The target is a DUF4180 domain-containing protein from Actinomycetes: MRTETRQGVPLLIVDDDGGALSTPEDAIALIGETYGSDVETIVVPVGRLDAEFLHLRSGIAGEFVQKLVSYGKRLVILGDVTGPVAESSALQAFVAESNRGDHLWFTADLDALDARLRGSGTATEPGADGGVEPTPGPAR

The starting design is a 67-residue minibinder: QFPHNKIPSDKELRRLMRLGRSKELLIKLGYSPKVASKIAEIISKFPPGTKPTVIAVRIAEWQDKNQ

Here is the predicted structure of the unmutated complex.
Amino acid sequence: MRTETRQGVPLLIVDDDGGALSTPEDAIALIGETYGSDVETIVVPVGRLDAEFLHLRSGIAGEFVQKLVSYGKRLVILGDVTGPVAESSALQAFVAESNRGDHLWFTADLDALDARLRGSGTATEPGADGGVEPTPGPAR
Amino acid sequence: QFPHNKIPSDKELRRLMRLGRSKELLIKLGYSPKVASKIAEIISKFPPGTKPTVIAVRIAEWQDKNQ
Repeated sequence: MRTETRQGVPLLIVDDDGGALSTPEDAIALIGETYGSDVETIVVPVGRLDAEFLHLRSGIAGEFVQKLVSYGKRLVILGDVTGPVAESSALQAFVAESNRGDHLWFTADLDALDARLRGSGTATEPGADGGVEPTPGPAR
Repeated sequence: QFPHNKIPSDKELRRLMRLGRSKELLIKLGYSPKVASKIAEIISKFPPGTKPTVIAVRIAEWQDKNQ
């Protein structure tokens, strides 16, 4: 995995190759990789996730997302999820609502991620109202 | 009638957590009493200040089990 800055936002990007990521322990390990840095956004290729991750009833996504987001990280799931979304209305609704927020994004590729980062108001383009200053330390 | 798998928005979840009247407000948002009761139960398991995405994924898990 590597650290990379895109649209003025520091990112931890997980490599395409490697073992499946699924558990809260895997999430803690990713959080640990950001220690001592200003990285708030972690990018995980969908192919690195457990095969049952997007079967929401498995509970795998829930535990993983809860850990990362509760430690103040934005999770980006990178890749094509159109197949699983077409087969599950619960997943479709979850992806749509997540993408309307700021803590979990599903983006098909890095270009789509760049577009989201430019629009988030947390990068090099502060909005007209300047946004809210970052909260010091992890939220509760 | 087949269930509509809708998840409250981030703004709606923040309001629900703040006001503490989740079932009543969910019914006003168009959820059936049964679905509103379950979503309210899910919301109640998390402390104040929990980010809406965490609650949303738990709602989605429940909806996926009930498809």

The target's site is largely helical, with hydrophobic L56, V69 and F94 alongside charged R57, E63 and E97. The binder lays its fourth helix across it, joined by loop residues N5, I7 and K51. All structures and outcomes here are computed, so experiments might tell a different story.

Binder R58 rests against target G62, forms a salt bridge with E63 and hydrogen-bonds to Q66. What verdict would you give R58→Q? Very unfavourable; predicted binding falls sharply, and the binder cannot be placed reliably. Glutamine is shorter and uncharged, so losing the salt bridge is a likely cause.

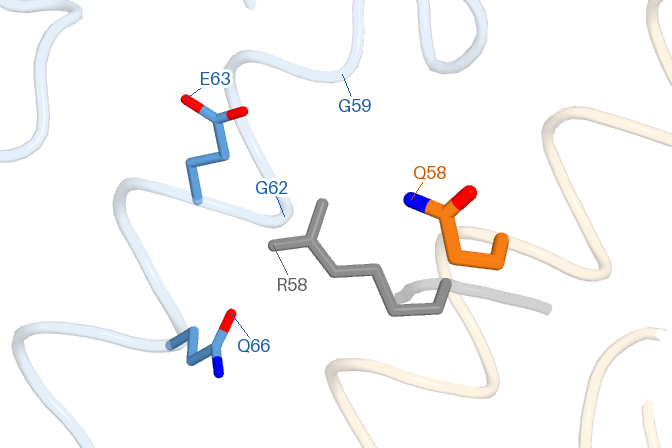
R58→Q near target G62, E63 and Q66, with the old side chain gray, the new one orange and target residues blue. Each close-up shows one of several predicted models, with close polar atoms joined by dashes; some don't hold up in repeat predictions, and the text doesn't count them.

Binder P3 sits in a loop without lasting target contact. Can you tell whether P3→S loses or gains affinity? It gains predicted affinity and becomes the best design so far. Serine makes no lasting contact either, so the interface does not explain the gain; removing proline may relax the loop.

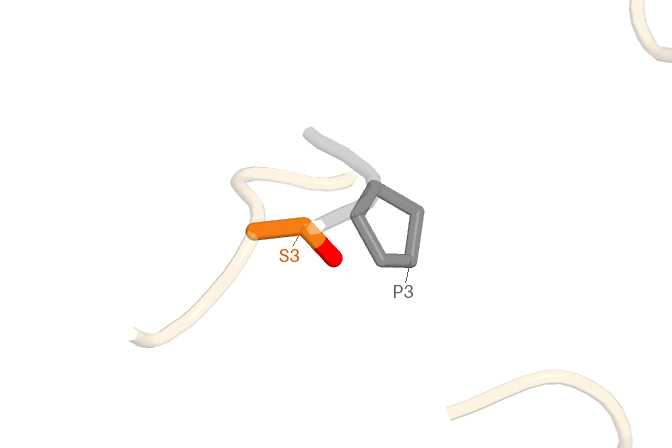
P3→S, with the old binder laid onto the new pose and no target residue close enough to draw.

On the binder's fourth helix, V54 touches target Q66 and V69, and A56 touches target F94. Would you regret ordering V54→L/A56→R? No, modelled binding improves greatly, and both swaps are carried forward. Leucine additionally reaches target V65, while arginine lies against target F94 and E97. Binder K51 gains a hydrogen bond to target V69's backbone, although binder I7 leaves target F94 and binder E61 loses its bond to target G62. Fuller hydrophobic packing and a positive charge near glutamate could both help, but this design cannot separate them.

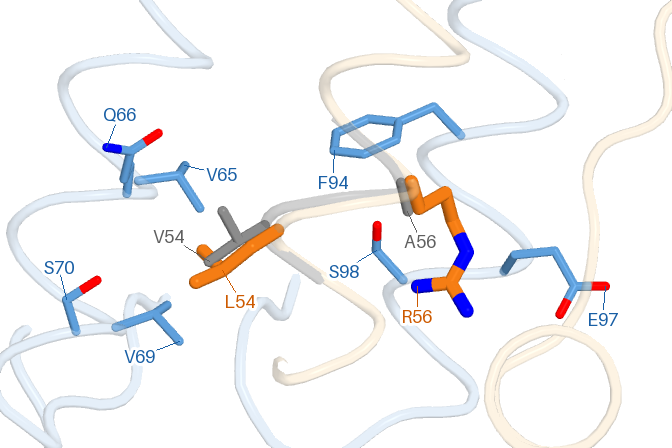
V54→L/A56→R with target V65, Q66, V69, F94 and E97.

Binder S3 has no regular partner on the target. How would you judge S3→A? Neutral; predicted binding is about flat, and serine stays. Alanine only grazes target S89. Its similar showing suggests that the earlier gain comes from removing proline.

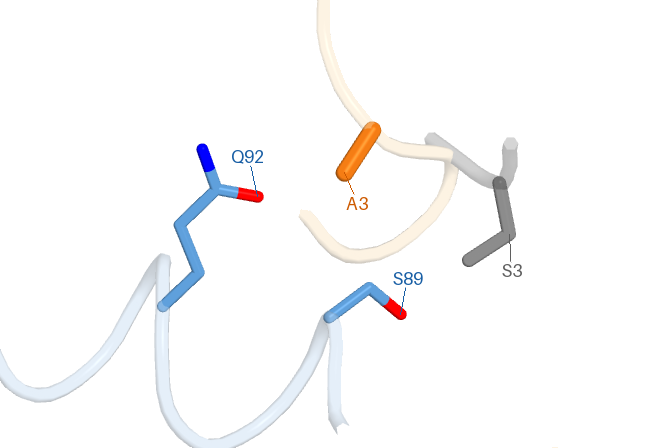
S3→A near target S89 and Q92, with the old binder laid onto the new pose.

Binder R56 lies against target F94 and E97. Does R56→D lose or gain affinity relative to the best design so far? It loses heavily in the prediction, with no dependable bound arrangement. Aspartate is probably too short to cover F94, and E97 may repel it.

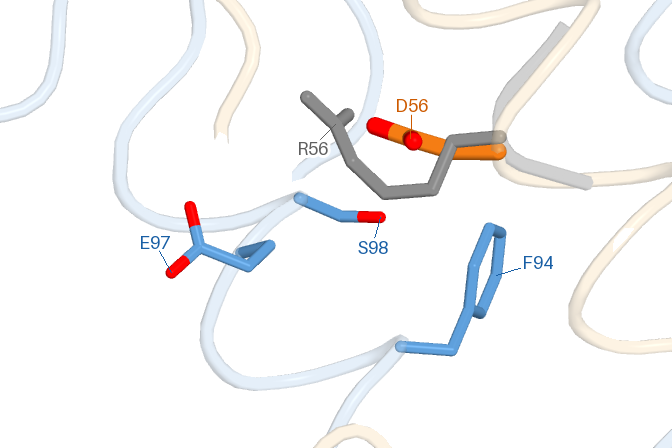
R56→D laid onto the earlier pose, beside target F94, E97 and S98.

Binder I7 now contacts target A93 and E97. Is I7→E a swap you would regret? Probably; computed binding gets much worse, and the binder's placement becomes uncertain. The likely trouble is replacing hydrophobic packing with a negative charge beside E97.

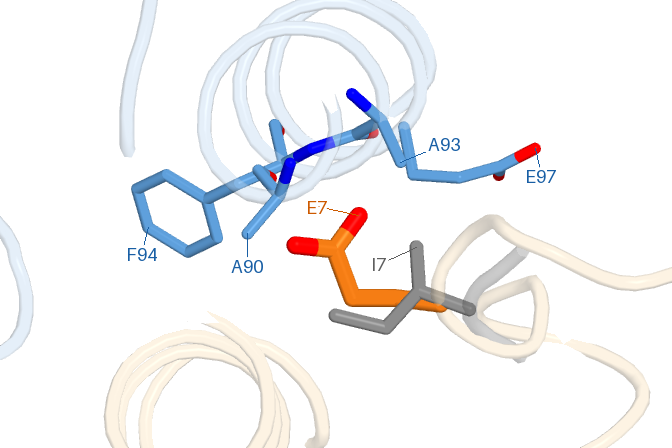
I7→E laid onto the earlier pose, beside target A93, F94 and E97.

Binder Q63, late in the fourth helix, just brushes target A90. What is your verdict on Q63→L? Neutral; predicted binding hardly moves, so glutamine stays. Leucine also only brushes A90, suggesting a peripheral position. Meanwhile, binder I7 trades target E97 for F94, and binder E61 loses touch with target L56.

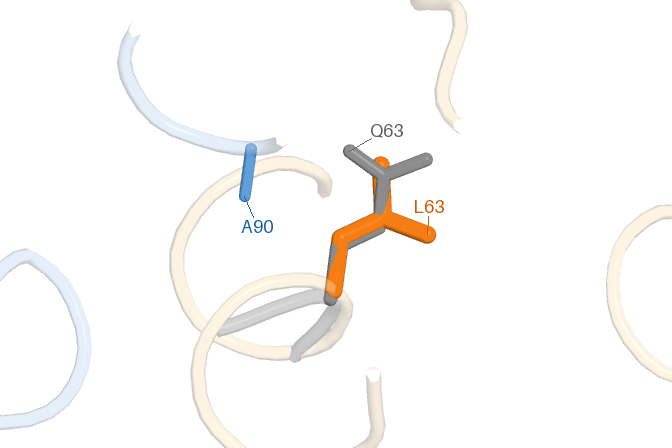
Q63→L beside target A90.

Binder R56 meets target F94 and E97, while binder Q63 skims target A90. Would you expect R56→A/Q63→F to lose or gain affinity? It loses a great deal of predicted affinity. Alanine scarcely reaches F94, and phenylalanine still only skims A90. Binder I7 regains F94, but binder N5 and T53 lose target A90 and L104, respectively. Removing arginine seems the likelier cause, though the pair alone cannot establish that.

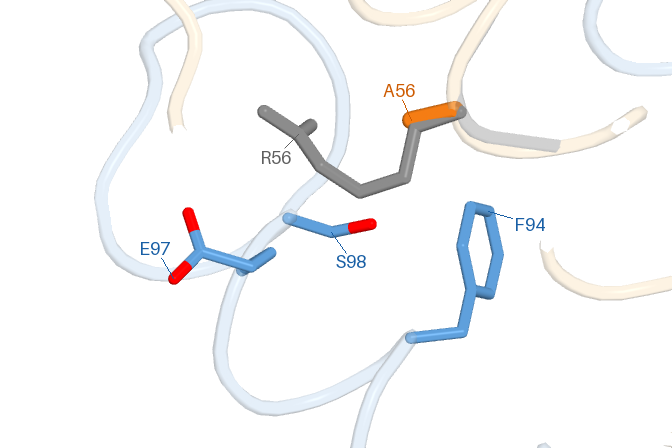
R56→A with target F94, E97 and S98.

Binder K11, in the first helix, has no lasting target contact, while K51 touches target V69 and H103 and bonds to V69's backbone. Would ordering K11→I/K51→H bring regret? Probably; modelled binding gets worse. Isoleucine stays out of the interface. Histidine keeps both neighbours but hydrogen-bonds to H103 instead of V69. That may be a poor trade, although an effect of K11→I cannot be excluded.

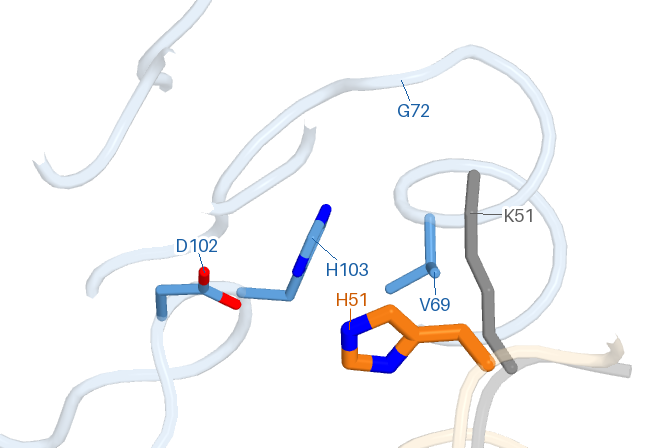
K51→H among target V69, G72, D102 and H103.

Binder L54 nestles against target V65, Q66 and V69. How would you rate L54→F? Very unfavourable; predicted binding drops steeply. The ring keeps Q66 and V69 but touches target S70 in place of V65. Binder T53 also loses target L104, and binder R58 loses target G62, suggesting that the extra bulk unseats the helix.

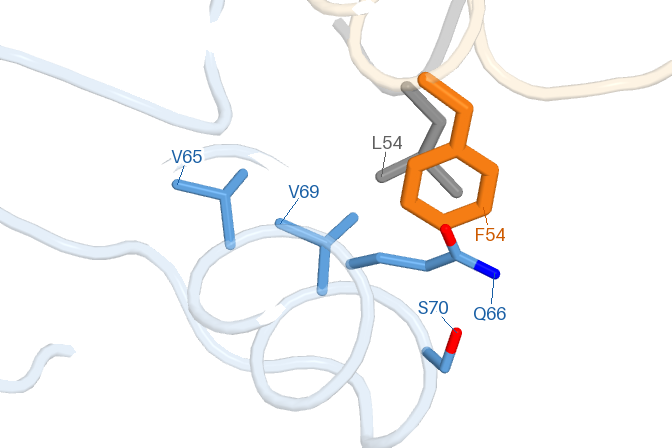
L54→F against target V65, Q66, V69 and S70.

Binder N5 hydrogen-bonds to target S89 and touches both S89 and A90. Does N5→G lose or gain affinity? Neither, by the prediction, and asparagine stays. Glycine gives up the bond and only grazes target S89 and A93. A loop hydrogen bond like this may be worth little because water can replace it.

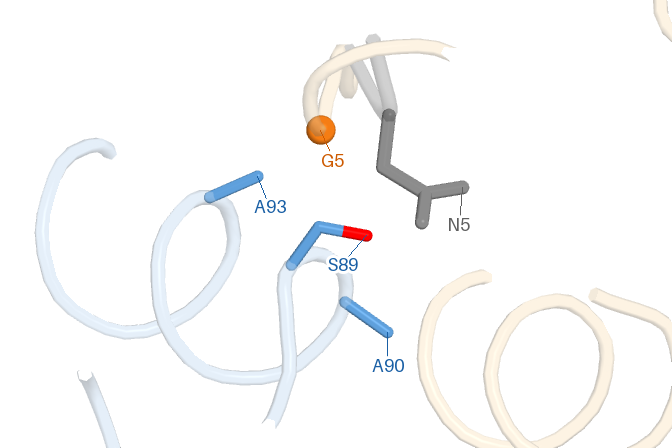
N5→G near target S89, A90 and A93.

Binder R14, in the first helix, leans on the target's terminal R140 and bonds to its backbone. Would you be sorry to order R14→K? Not really; computed binding is about unchanged, and arginine stays. Lysine holds no persistent contact, so the link to the target's probably flexible tail seems dispensable.

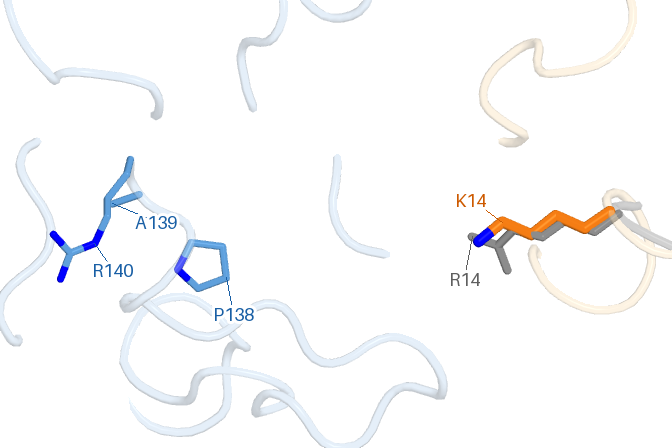
R14→K near target P138, A139 and R140.

Binder R56 still rests on target F94 and E97. What verdict would you give R56→A alone? Very unfavourable; predicted binding goes far down. Alanine misses E97 and hardly meets F94, even as binder I7 picks up that ring. This isolates arginine as important, probably for both its reach and its charge, and its removal could account for the result of R56→A/Q63→F.

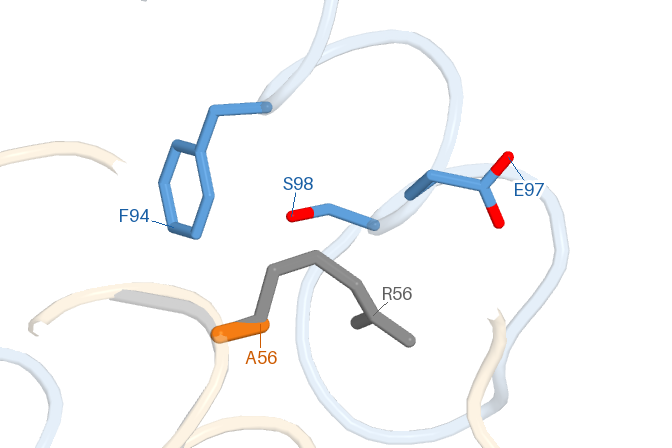
The single swap R56→A beside target F94, E97 and S98.

Binder I7 touches target A93 and E97, and binder L54 touches target V65, Q66 and V69. Can you say whether I7→W/L54→W loses or gains affinity? It loses much of its predicted affinity, and no trustworthy complex emerges. Crowding is plausible, given phenylalanine's result at position 54, but either tryptophan could be responsible.

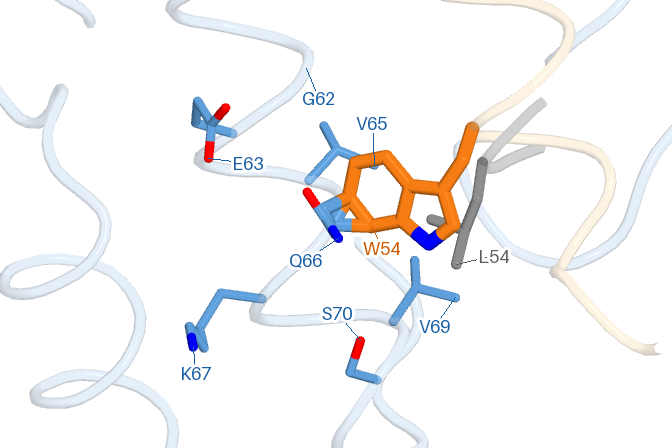
L54→W with target residues including V65, Q66, V69 and S70.

With binder I7 against target A93 and E97, and binder Q63 just reaching target A90, would you regret I7→N/Q63→T? Probably; modelled binding gets far worse. Threonine settles against A90, but asparagine only skims target A93, F94 and E97, and binder E61 loses target L56. As with I7→E, lost hydrophobic packing is a reasonable suspect, though threonine may contribute.

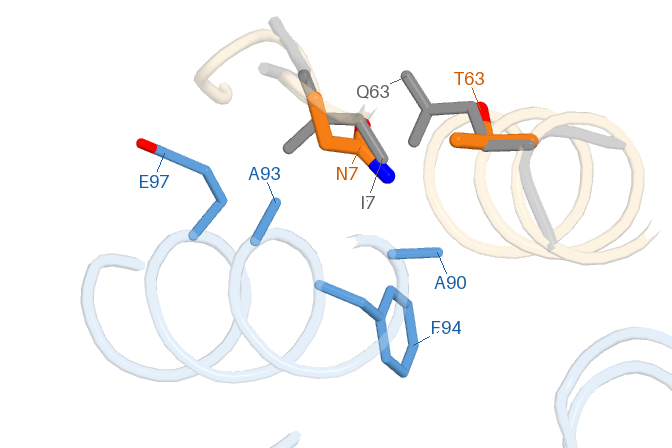
I7→N/Q63→T near target A90, A93, F94 and E97.

Binder A60, in the fourth helix, sits against target F94. How would you judge A60→T? Very unfavourable; predicted binding plunges, leaving no reliable placement to inspect. Threonine's branched, polar side chain may not fit so close to the ring, and it suits helices less well than alanine.

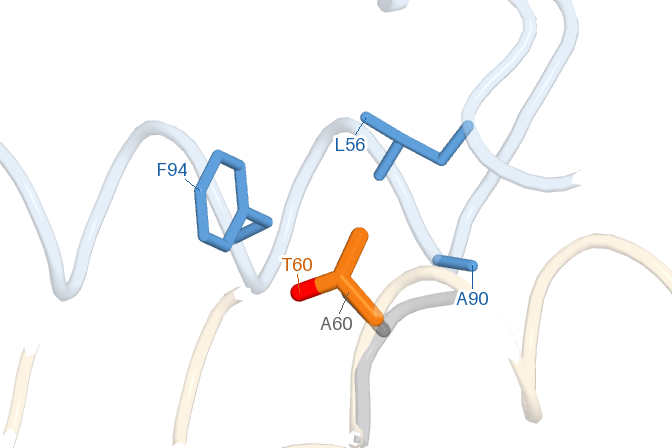
A60→T laid onto the earlier pose, near target L56, A90 and F94.

Binder V57, on the same helix, touches target G62 and F94. Does V57→I lose or gain affinity? Neither; predicted affinity is about the same, and valine stays. Isoleucine keeps those neighbours and adds target A61 and V65, while binder I7 regains F94. There seems to be room for the larger side chain, but extra contacts need not bring a benefit.

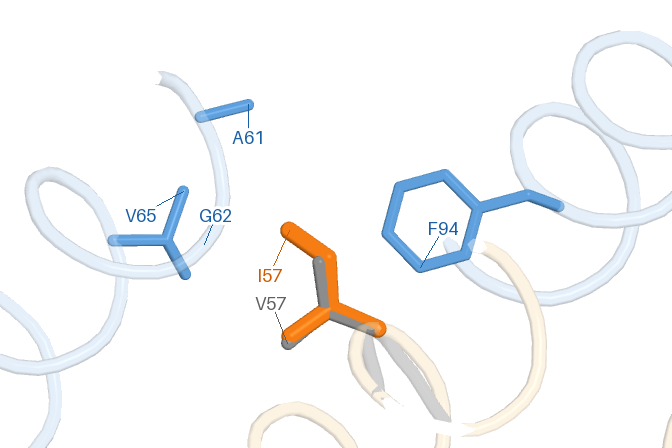
V57→I among target A61, G62, V65 and F94.

The best design overall carries P3→S/V54→L/A56→R and is predicted to bind far better than the start: QFSHNKIPSDKELRRLMRLGRSKELLIKLGYSPKVASKIAEIISKFPPGTKPTLIRVRIAEWQDKNQ

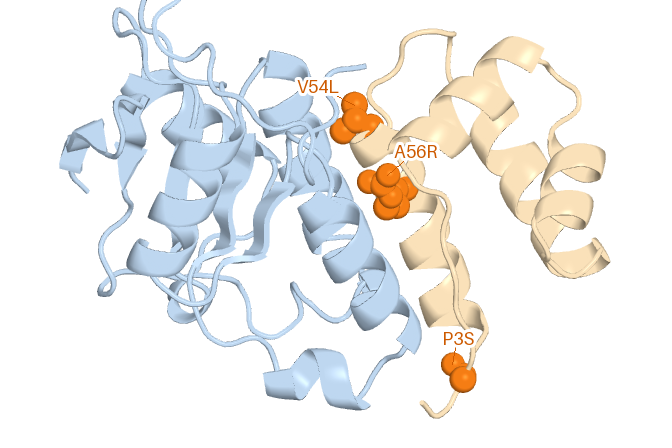
The final complex, with the target pale blue, the binder pale orange and the side chains changed by P3→S/V54→L/A56→R as orange spheres.

The predictions favour a binder whose fourth helix carries the interface, with arginines at 56 and 58 facing target E97 and E63, respectively. They favour modest hydrophobic side chains on the same helix: leucine at 54, valine or isoleucine at 57, and alanine at 60 against target F94. Binder D64 also forms a salt bridge with target R57, though no swap tests its worth.

In the binder's loops, the predictions favour isoleucine at 7, serine or alanine over proline at 3 and, less certainly, lysine at 51. Positions 5, 14 and 63 each tolerate the single swap tried there. The changes to avoid are acidic side chains near target E97, removal of either arginine at 56 or 58, aromatic bulk at 54 and threonine's branching at 60.